# Reading a nanobody interface on a HicB-like antitoxin

The surface this nanobody covers combines β-strands, a neighbouring loop and one face of a helix, with hydrophobic side chains set among polar and acidic ones. It belongs to a bacterial protein containing a HicB-like antitoxin domain.

Target sequence: MKFSMGQRQETIYSYTVLFEPAEEGGYVVHVPSLPGCVTQGETFEEARAMAEDVIQLYIETLKDSGDDVPVERENIIVSRVATKIFA

Starting nanobody: QVQLQESGGGLVQPGGSLRLSCAASGSTISDLPVGWYRQDPGKGRELVALIAYFGLIEYAGSVKGRFTISRDNAKNTVYLEMSSLKPEDTAVYYCNAFRSRRDSDAGLFWGQGTQVTVSS

The two are predicted to dock like this:
Amino acid sequence: MKFSMGQRQETIYSYTVLFEPAEEGGYVVHVPSLPGCVTQGETFEEARAMAEDVIQLYIETLKDSGDDVPVERENIIVSRVATKIFA
Amino acid sequence: QVQLQESGGGLVQPGGSLRLSCAASGSTISDLPVGWYRQDPGKGRELVALIAYFGLIEYAGSVKGRFTISRDNAKNTVYLEMSSLKPEDTAVYYCNAFRSRRDSDAGLFWGQGTQVTVSS
């Protein structure tokens, strides 16, 4: 899906998002490719909505300051690895 | 509106230590993610350490075990304790805070930076 904002050139940014459950309930949202781009939501649905909103805010802030917008590296793999610790 | 001021940089010999401070004014940063970044000339700012919600802490692999980030909410200040410094740690160090709530103070706020030079 391509976004359009009237006569402006549109760029779609895509980032991996991690949702970490918090002890207090809810989720902390991390965006590994955008340093310091962290938010939260009280439910998963709220955290998902916040993720898009804060990524947009983060990018807008960078562009307003004339800074480069980080591009997420291709081929990021998220996985779990188990190991044994002998007693 | 959050304003950040770094301090504590300087010239130090390899193996030395420095403590950087990121003092905030204008409003509190106690509930905000705050990070330390460093920048080589002509390159982007790279994350060094982050202290986030619920006390979550993240370090770049190159500094893990040598640097410690902490926060003192009473002083509205975040610190970066750097030890076992190497010449490759030479950079301008910036702190930032990210206020993700959309209101008049929303956004990513940077300090002006402090120079760290590790040289014999």

Every structure and outcome here is predicted by computation rather than measured. Residues are numbered sequentially along each chain, not by an antibody scheme.

## Round 1: S100Q

What happens when the binder's CDR3 Ser100 becomes glutamine?

Prediction: S100Q matches the starting design in silico, so the start remains the current lead. Like serine, glutamine hydrogen-bonds to target Thr39 and rests on target Val54, gaining no new partner from its extra length.

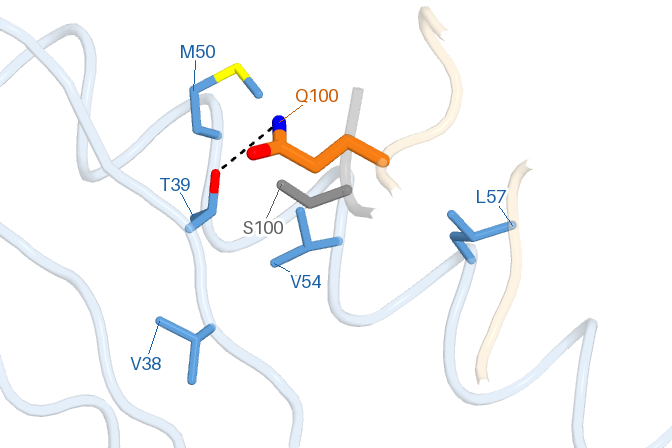
S100Q, with the old side chain gray, the new one orange, and target residues including Thr39 and Val54 blue. Here and below, any dashes link polar atoms that lie close in one sampled model; the text goes by what most predictions agree on, which may be fewer bonds.

## Round 2: L56S

How does serine fare in place of the binder's CDR2 Leu56?

Prediction: L56S performs about like the current lead and is not kept. Leucine lies against target Glu20 and Val28, whereas serine only grazes target Ala22 to Glu24. New contacts elsewhere, including binder Leu50 against target Val38, may compensate.

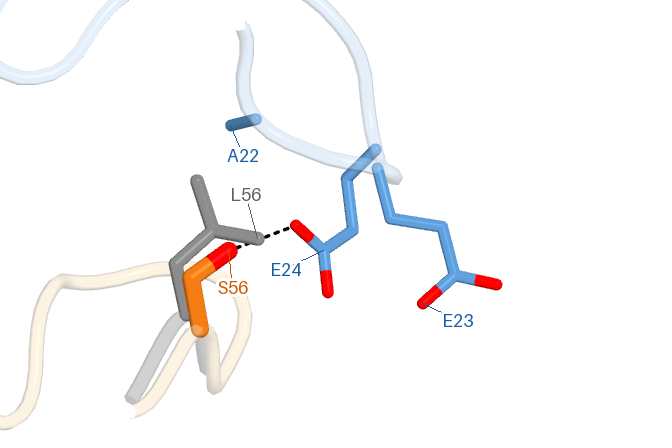
L56S near target Ala22, Glu23 and Glu24, with the old binder overlaid on the new pose.

## Round 3: L56Y+L108M

What if the binder takes tyrosine at CDR2 position 56 and methionine at CDR3 position 108?

Prediction: L56Y+L108M far outperforms the start in silico and becomes the current lead. Tyr56 keeps target Val28 and trades Glu20 for His30, which it both presses against and hydrogen-bonds to. Met108 covers target Tyr58 and Thr61, as leucine does. A ring with a hydroxyl plausibly suits the partly polar strand surface, but neither mutation can be credited alone.

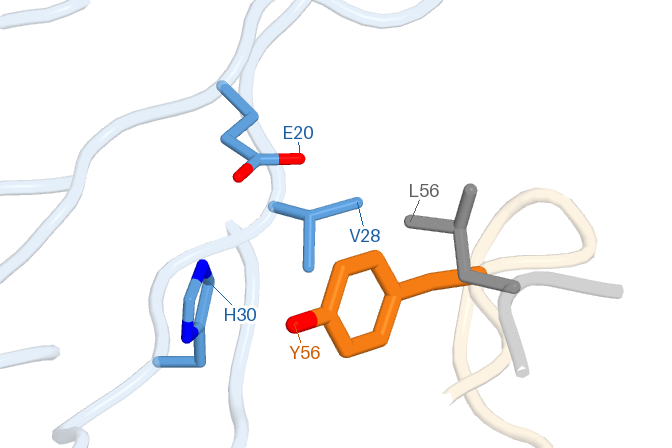
L56Y beside target Glu20, Val28 and His30.

## Round 4: G107I

Does isoleucine at the binder's CDR3 Gly107 make a difference?

Prediction: G107I roughly ties with the current lead, which stays. Glycine skims target Leu57 and Thr61, while isoleucine finds no lasting partner for its hydrophobic bulk.

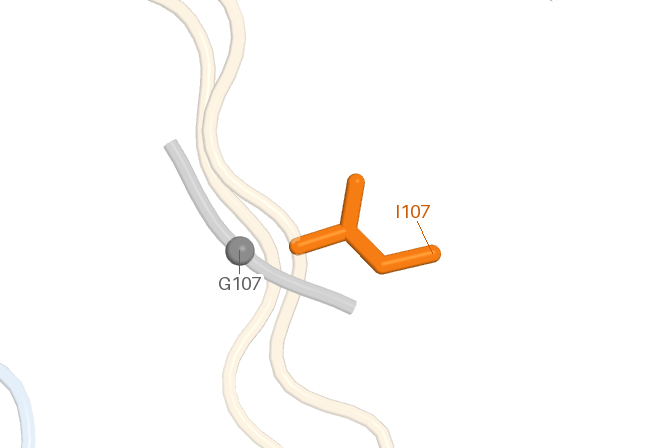
G107I, with the old binder overlaid on the new pose and no target residue near enough to draw.

## Round 5: R101G

What follows from reducing the binder's CDR3 Arg101 to glycine?

Prediction: R101G underperforms the current lead in silico and is dropped. Arginine only brushes target Met50, and glycine only brushes target Leu57, but binder Ala106 loses its contact with Leu57. Glycine's flexibility may unsettle the loop.

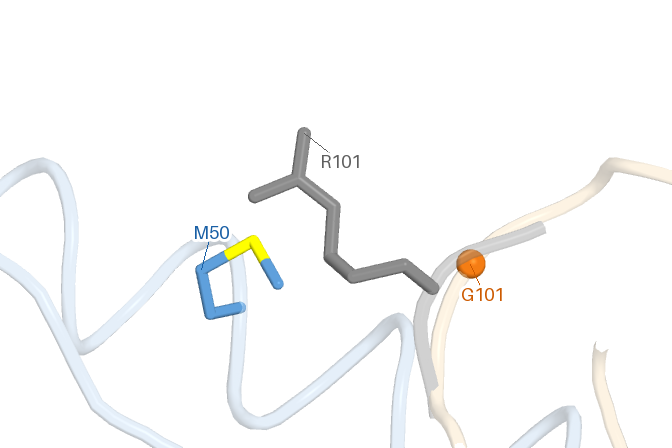
R101G near target Met50.

## Round 6: F54V

How does valine compare with the binder's CDR2 Phe54?

Prediction: F54V underperforms by a wide margin in silico and is discarded. Phenylalanine spreads over target Ala22, Tyr27, Val28 and Gln40. The valine variant cannot be placed reliably on the target, perhaps because a short, branched side chain cannot span this patch.

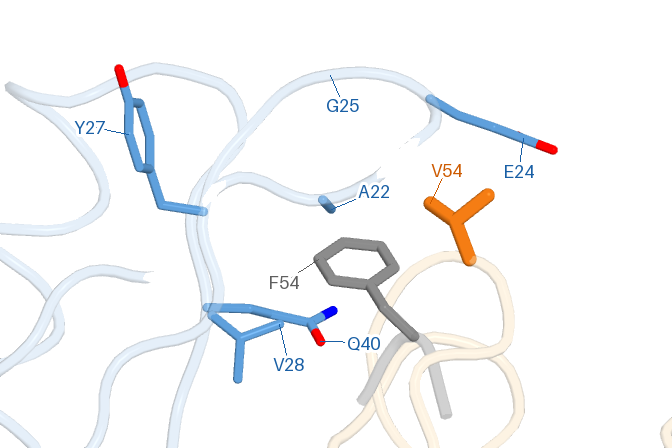
F54V among target residues including Ala22, Tyr27, Val28 and Gln40.

## Round 7: S100F

What does phenylalanine do in place of the binder's Ser100?

Prediction: In silico, S100F underperforms the current lead and is set aside. Its contact on the target helix shifts from Val54 to Leu57, and binder Phe98 loses target Cys37. The ring may be awkward to accommodate here.

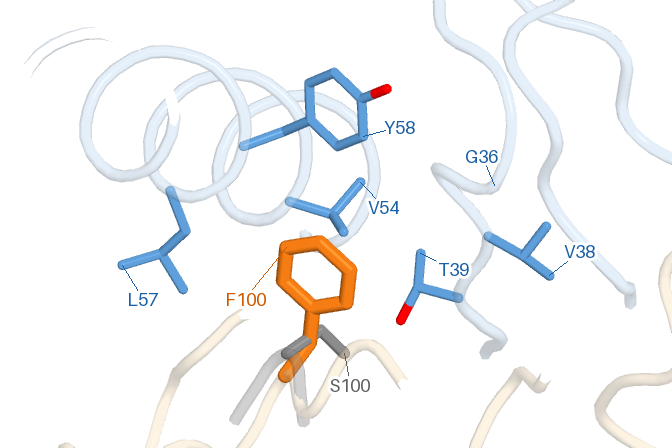
S100F with target residues including Val38, Val54 and Leu57.

## Round 8: F98I

What comes of exchanging the binder's CDR3 Phe98 for isoleucine?

Prediction: F98I underperforms in silico, leaving the current lead in place. Phenylalanine nestles against target Cys37, Val54, Leu57 and Tyr58, whereas isoleucine makes only glancing contacts. Hydrophobicity without the ring's reach seems insufficient.

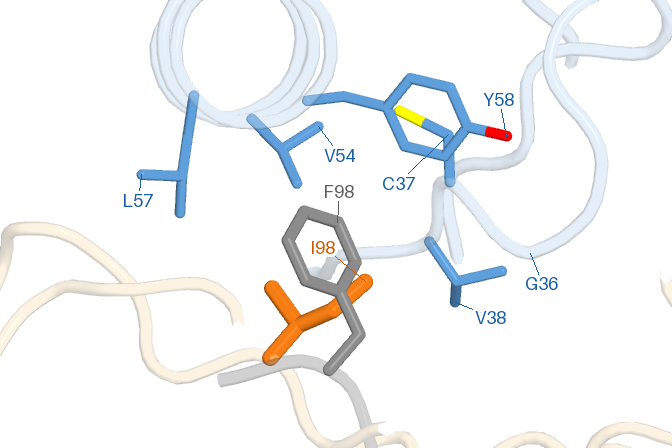
F98I facing target residues including Cys37, Val54, Leu57 and Tyr58.

## Round 9: P33T

How does the binder respond to threonine at CDR1 Pro33?

Prediction: P33T outperforms the current lead in silico and replaces it. Proline sits on target Val38, while threonine only skims Gly36 and Val38. Binder Leu50 and Phe54 now meet Val38, and binder Tyr53 exchanges its packing on Val38 and Thr39 for a hydrogen bond to Thr39. The benefit may therefore be indirect, through a resettling of CDR2.

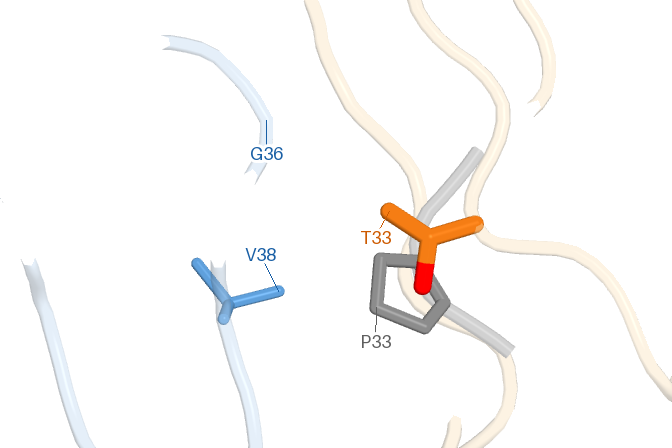
P33T beside target Gly36 and Val38.

## Round 10: A106V

What if the binder's CDR3 Ala106 grows to valine?

Prediction: A106V underperforms the current lead in silico and is not retained. Both side chains touch target Leu57, but with valine, binder Phe98 loses target Val54. The added bulk may nudge CDR3 out of position.

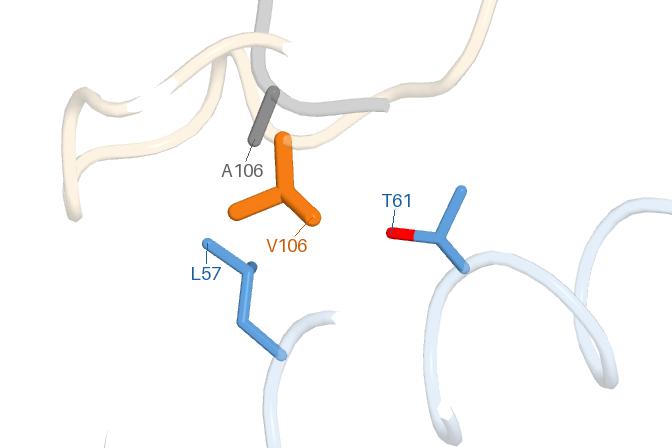
A106V next to target Leu57 and Thr61.

## Round 11: Y53Q+M108L

What results when the binder's CDR2 Tyr53 becomes glutamine and its CDR3 Met108 returns to leucine?

Prediction: Y53Q+M108L greatly underperforms in silico, and neither mutation is kept. In the current lead, Tyr53 hydrogen-bonds to target Thr39 and Met108 lies against target Tyr58. The variant has no dependable binding geometry, and the two effects cannot be separated.

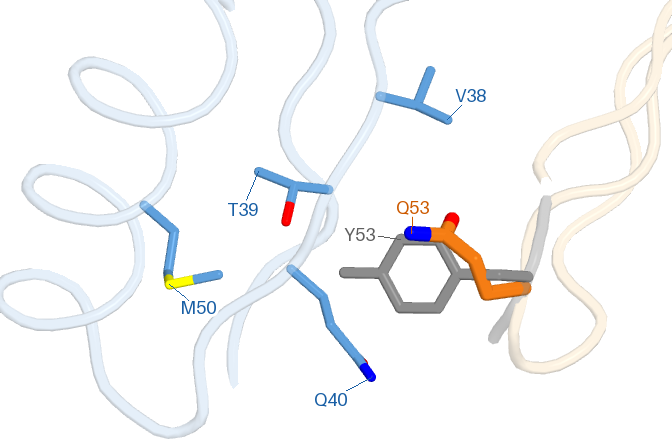
Y53Q overlaid on the earlier design's pose, near target Val38, Thr39, Gln40 and Met50.

## Round 12: S100Q

How does glutamine at binder position 100 fare alongside Thr33, Tyr56 and Met108?

Prediction: Here S100Q outperforms in silico, giving a new current lead. In this background serine hardly reaches target Val54 and Leu57. Glutamine packs against Val54 and hydrogen-bonds to the target's Val38 backbone, while binder framework Tyr37 gains a hydrogen bond to the target's Pro35 backbone. The longer side chain may now fill a gap, whereas in round 1 serine already makes the same contacts as glutamine.

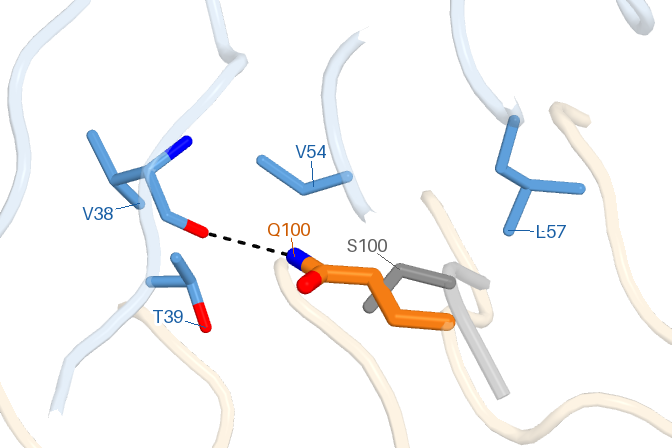
S100Q with target Val38, Thr39, Val54 and Leu57.

## Round 13: R99Y

What is the effect of tyrosine at the binder's CDR3 Arg99?

Prediction: R99Y comes out about level with the current lead and is not adopted. Either side chain merely grazes target Leu57, suggesting a peripheral position.

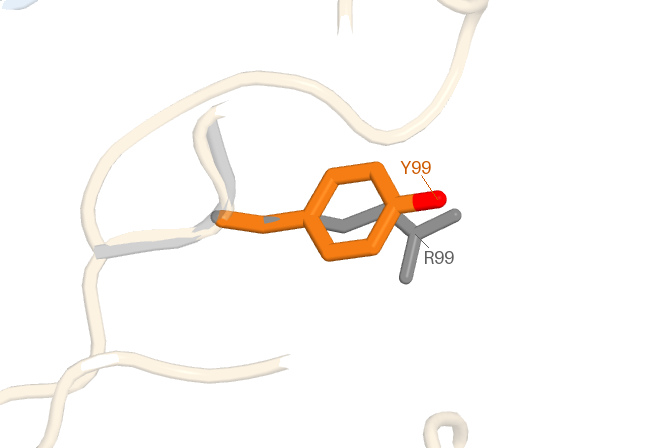
R99Y, with no target residue close enough to show.

## Round 14: A52L

What happens with leucine in place of the binder's CDR2 Ala52?

Prediction: A52L heavily underperforms the current lead in silico and is rejected. Alanine lightly touches target Val38, and the leucine variant yields no trustworthy placement. A larger side chain may leave CDR2 too little room against the strands.

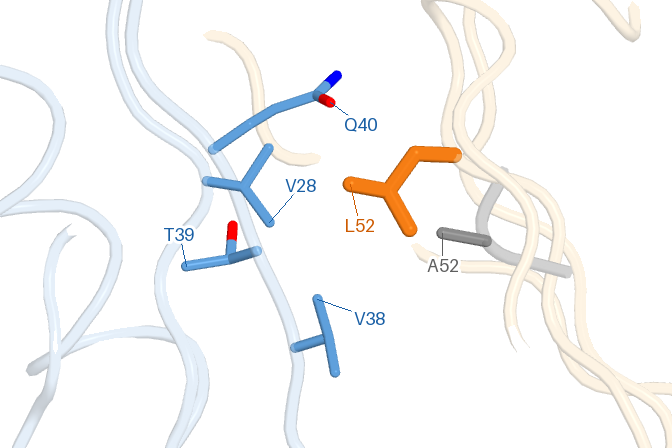
A52L near target Val28, Val38, Thr39 and Gln40.

## Round 15: T33I

How does isoleucine compare with the binder's CDR1 Thr33?

Prediction: In silico, T33I underperforms by far, so threonine stays. Faint contacts with target Gly36 and Val38 give way to packing on Thr39. CDR2 gains backbone hydrogen bonds to target Gln40, but binder Tyr53 and Tyr37 lose their bonds to target Thr39 and Pro35. Isoleucine appears to push the interface into a less favorable arrangement.

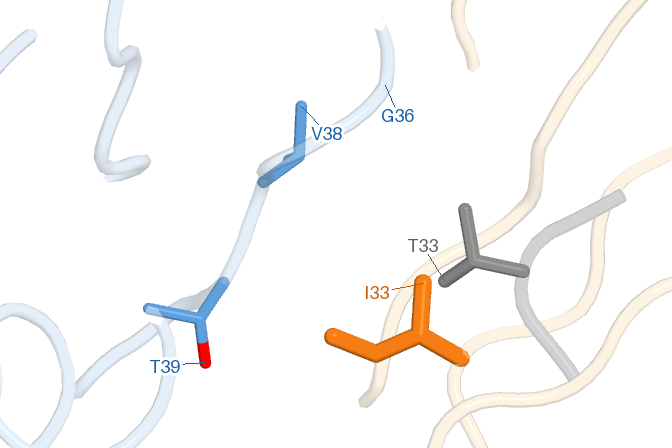
T33I beside target Gly36, Val38 and Thr39.

## Round 16: F54N

What does asparagine do at the binder's Phe54?

Prediction: F54N sharply underperforms the current lead in silico and is dropped. The ring covers target Val28, Val38, Thr39 and Gln40, while asparagine engages only Gln40. Its hydrogen bond there apparently cannot make up for leaving the two valines.

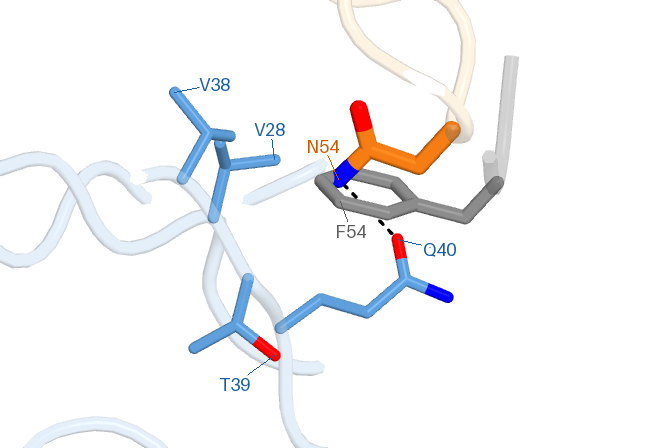
F54N facing target Val28, Val38, Thr39 and Gln40.

## Round 17: Y56I

What if the binder's CDR2 Tyr56 becomes isoleucine?

Prediction: Y56I is about on par with the current lead, which keeps tyrosine. Packing against target Val28 and His30 dwindles to a light touch on Val28, possibly offset by a new hydrogen bond from binder Glu58 to His30. Tyrosine thus seems dispensable in this background.

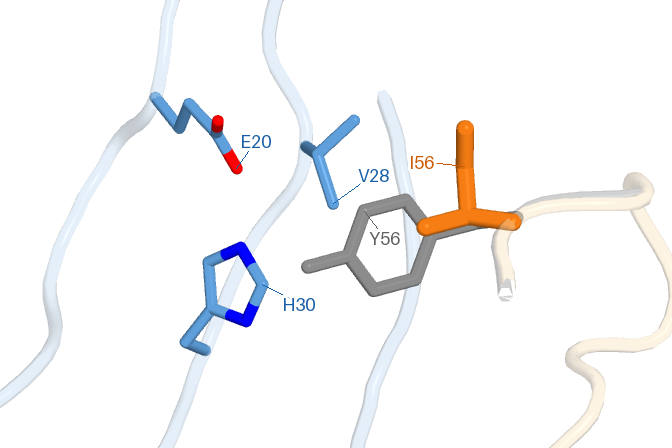
Y56I near target Glu20, Val28 and His30.

## Round 18: F98L+G107K

How do leucine at position 98 and lysine at position 107 fare together in the binder's CDR3?

Prediction: F98L+G107K underperforms the current lead in silico and is not carried forward. Of phenylalanine's target partners, Val54, Leu57 and Tyr58, leucine retains only Leu57. Lysine, like glycine, scarcely meets the target. Binder Gln100 also shifts its hydrogen bonding from target Val38 to Met50 and Asp53. Losing the ring is an explanation consistent with round 8, but lysine may contribute.

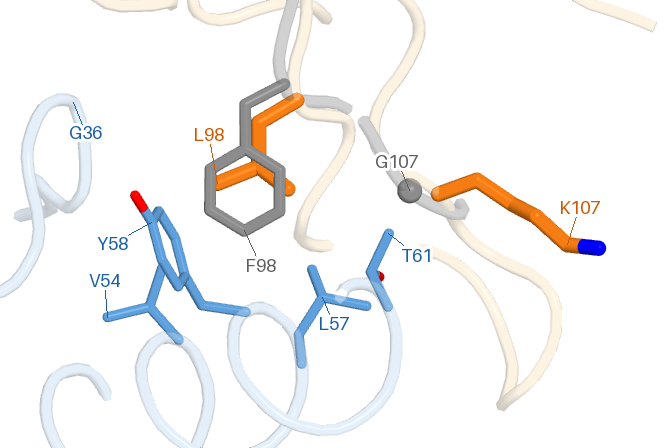
F98L+G107K with target Gly36, Val54, Leu57, Tyr58 and Thr61.

## The resulting design

The best design overall is the lead from round 12, P33T+L56Y+S100Q+L108M. It far outperforms the start in silico, and its interface is predicted with confidence.

Final nanobody: QVQLQESGGGLVQPGGSLRLSCAASGSTISDLTVGWYRQDPGKGRELVALIAYFGYIEYAGSVKGRFTISRDNAKNTVYLEMSSLKPEDTAVYYCNAFRQRRDSDAGMFWGQGTQVTVSS

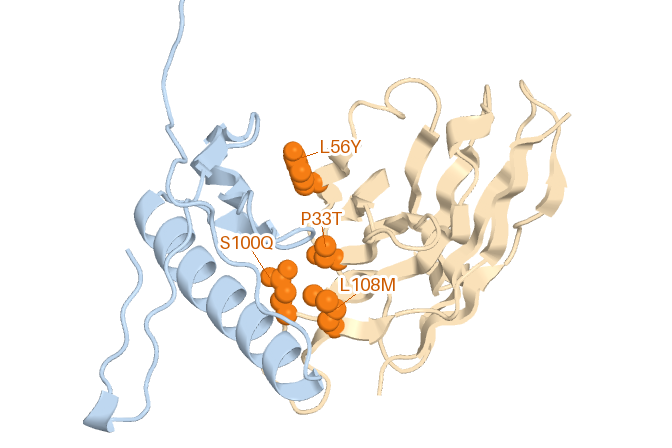
The whole final complex, with the target pale blue, the binder pale orange and the side chains that differ from the start as orange spheres.

## What this target wants from a binder

The predictions favor two aromatic anchors on the binder: Phe54 across the target's strands at Val28 and Val38, and Phe98 against its helix at Val54, Leu57 and Tyr58.

Around these, they favor polar side chains with reach. Binder Gln100 bonds to the target's Val38 backbone, though its advantage appears only with the other retained mutations present. Binder Tyr53 bonds to target Thr39, binder Tyr37 to the target's Pro35 backbone, and binder Arg102 forms salt bridges with target Asp53 and Glu60. Binder Leu50 and Met108 add hydrophobic cover on target Val38 and Tyr58, respectively. None of these last five is varied alone.

Binder positions 56 and 99 look tolerant, and 107 accepts isoleucine. The predictions favor keeping alanine at 52 and 106 and threonine at 33, and they count against added bulk at those sites, phenylalanine at 100, glycine at 101, and smaller replacements for either aromatic anchor.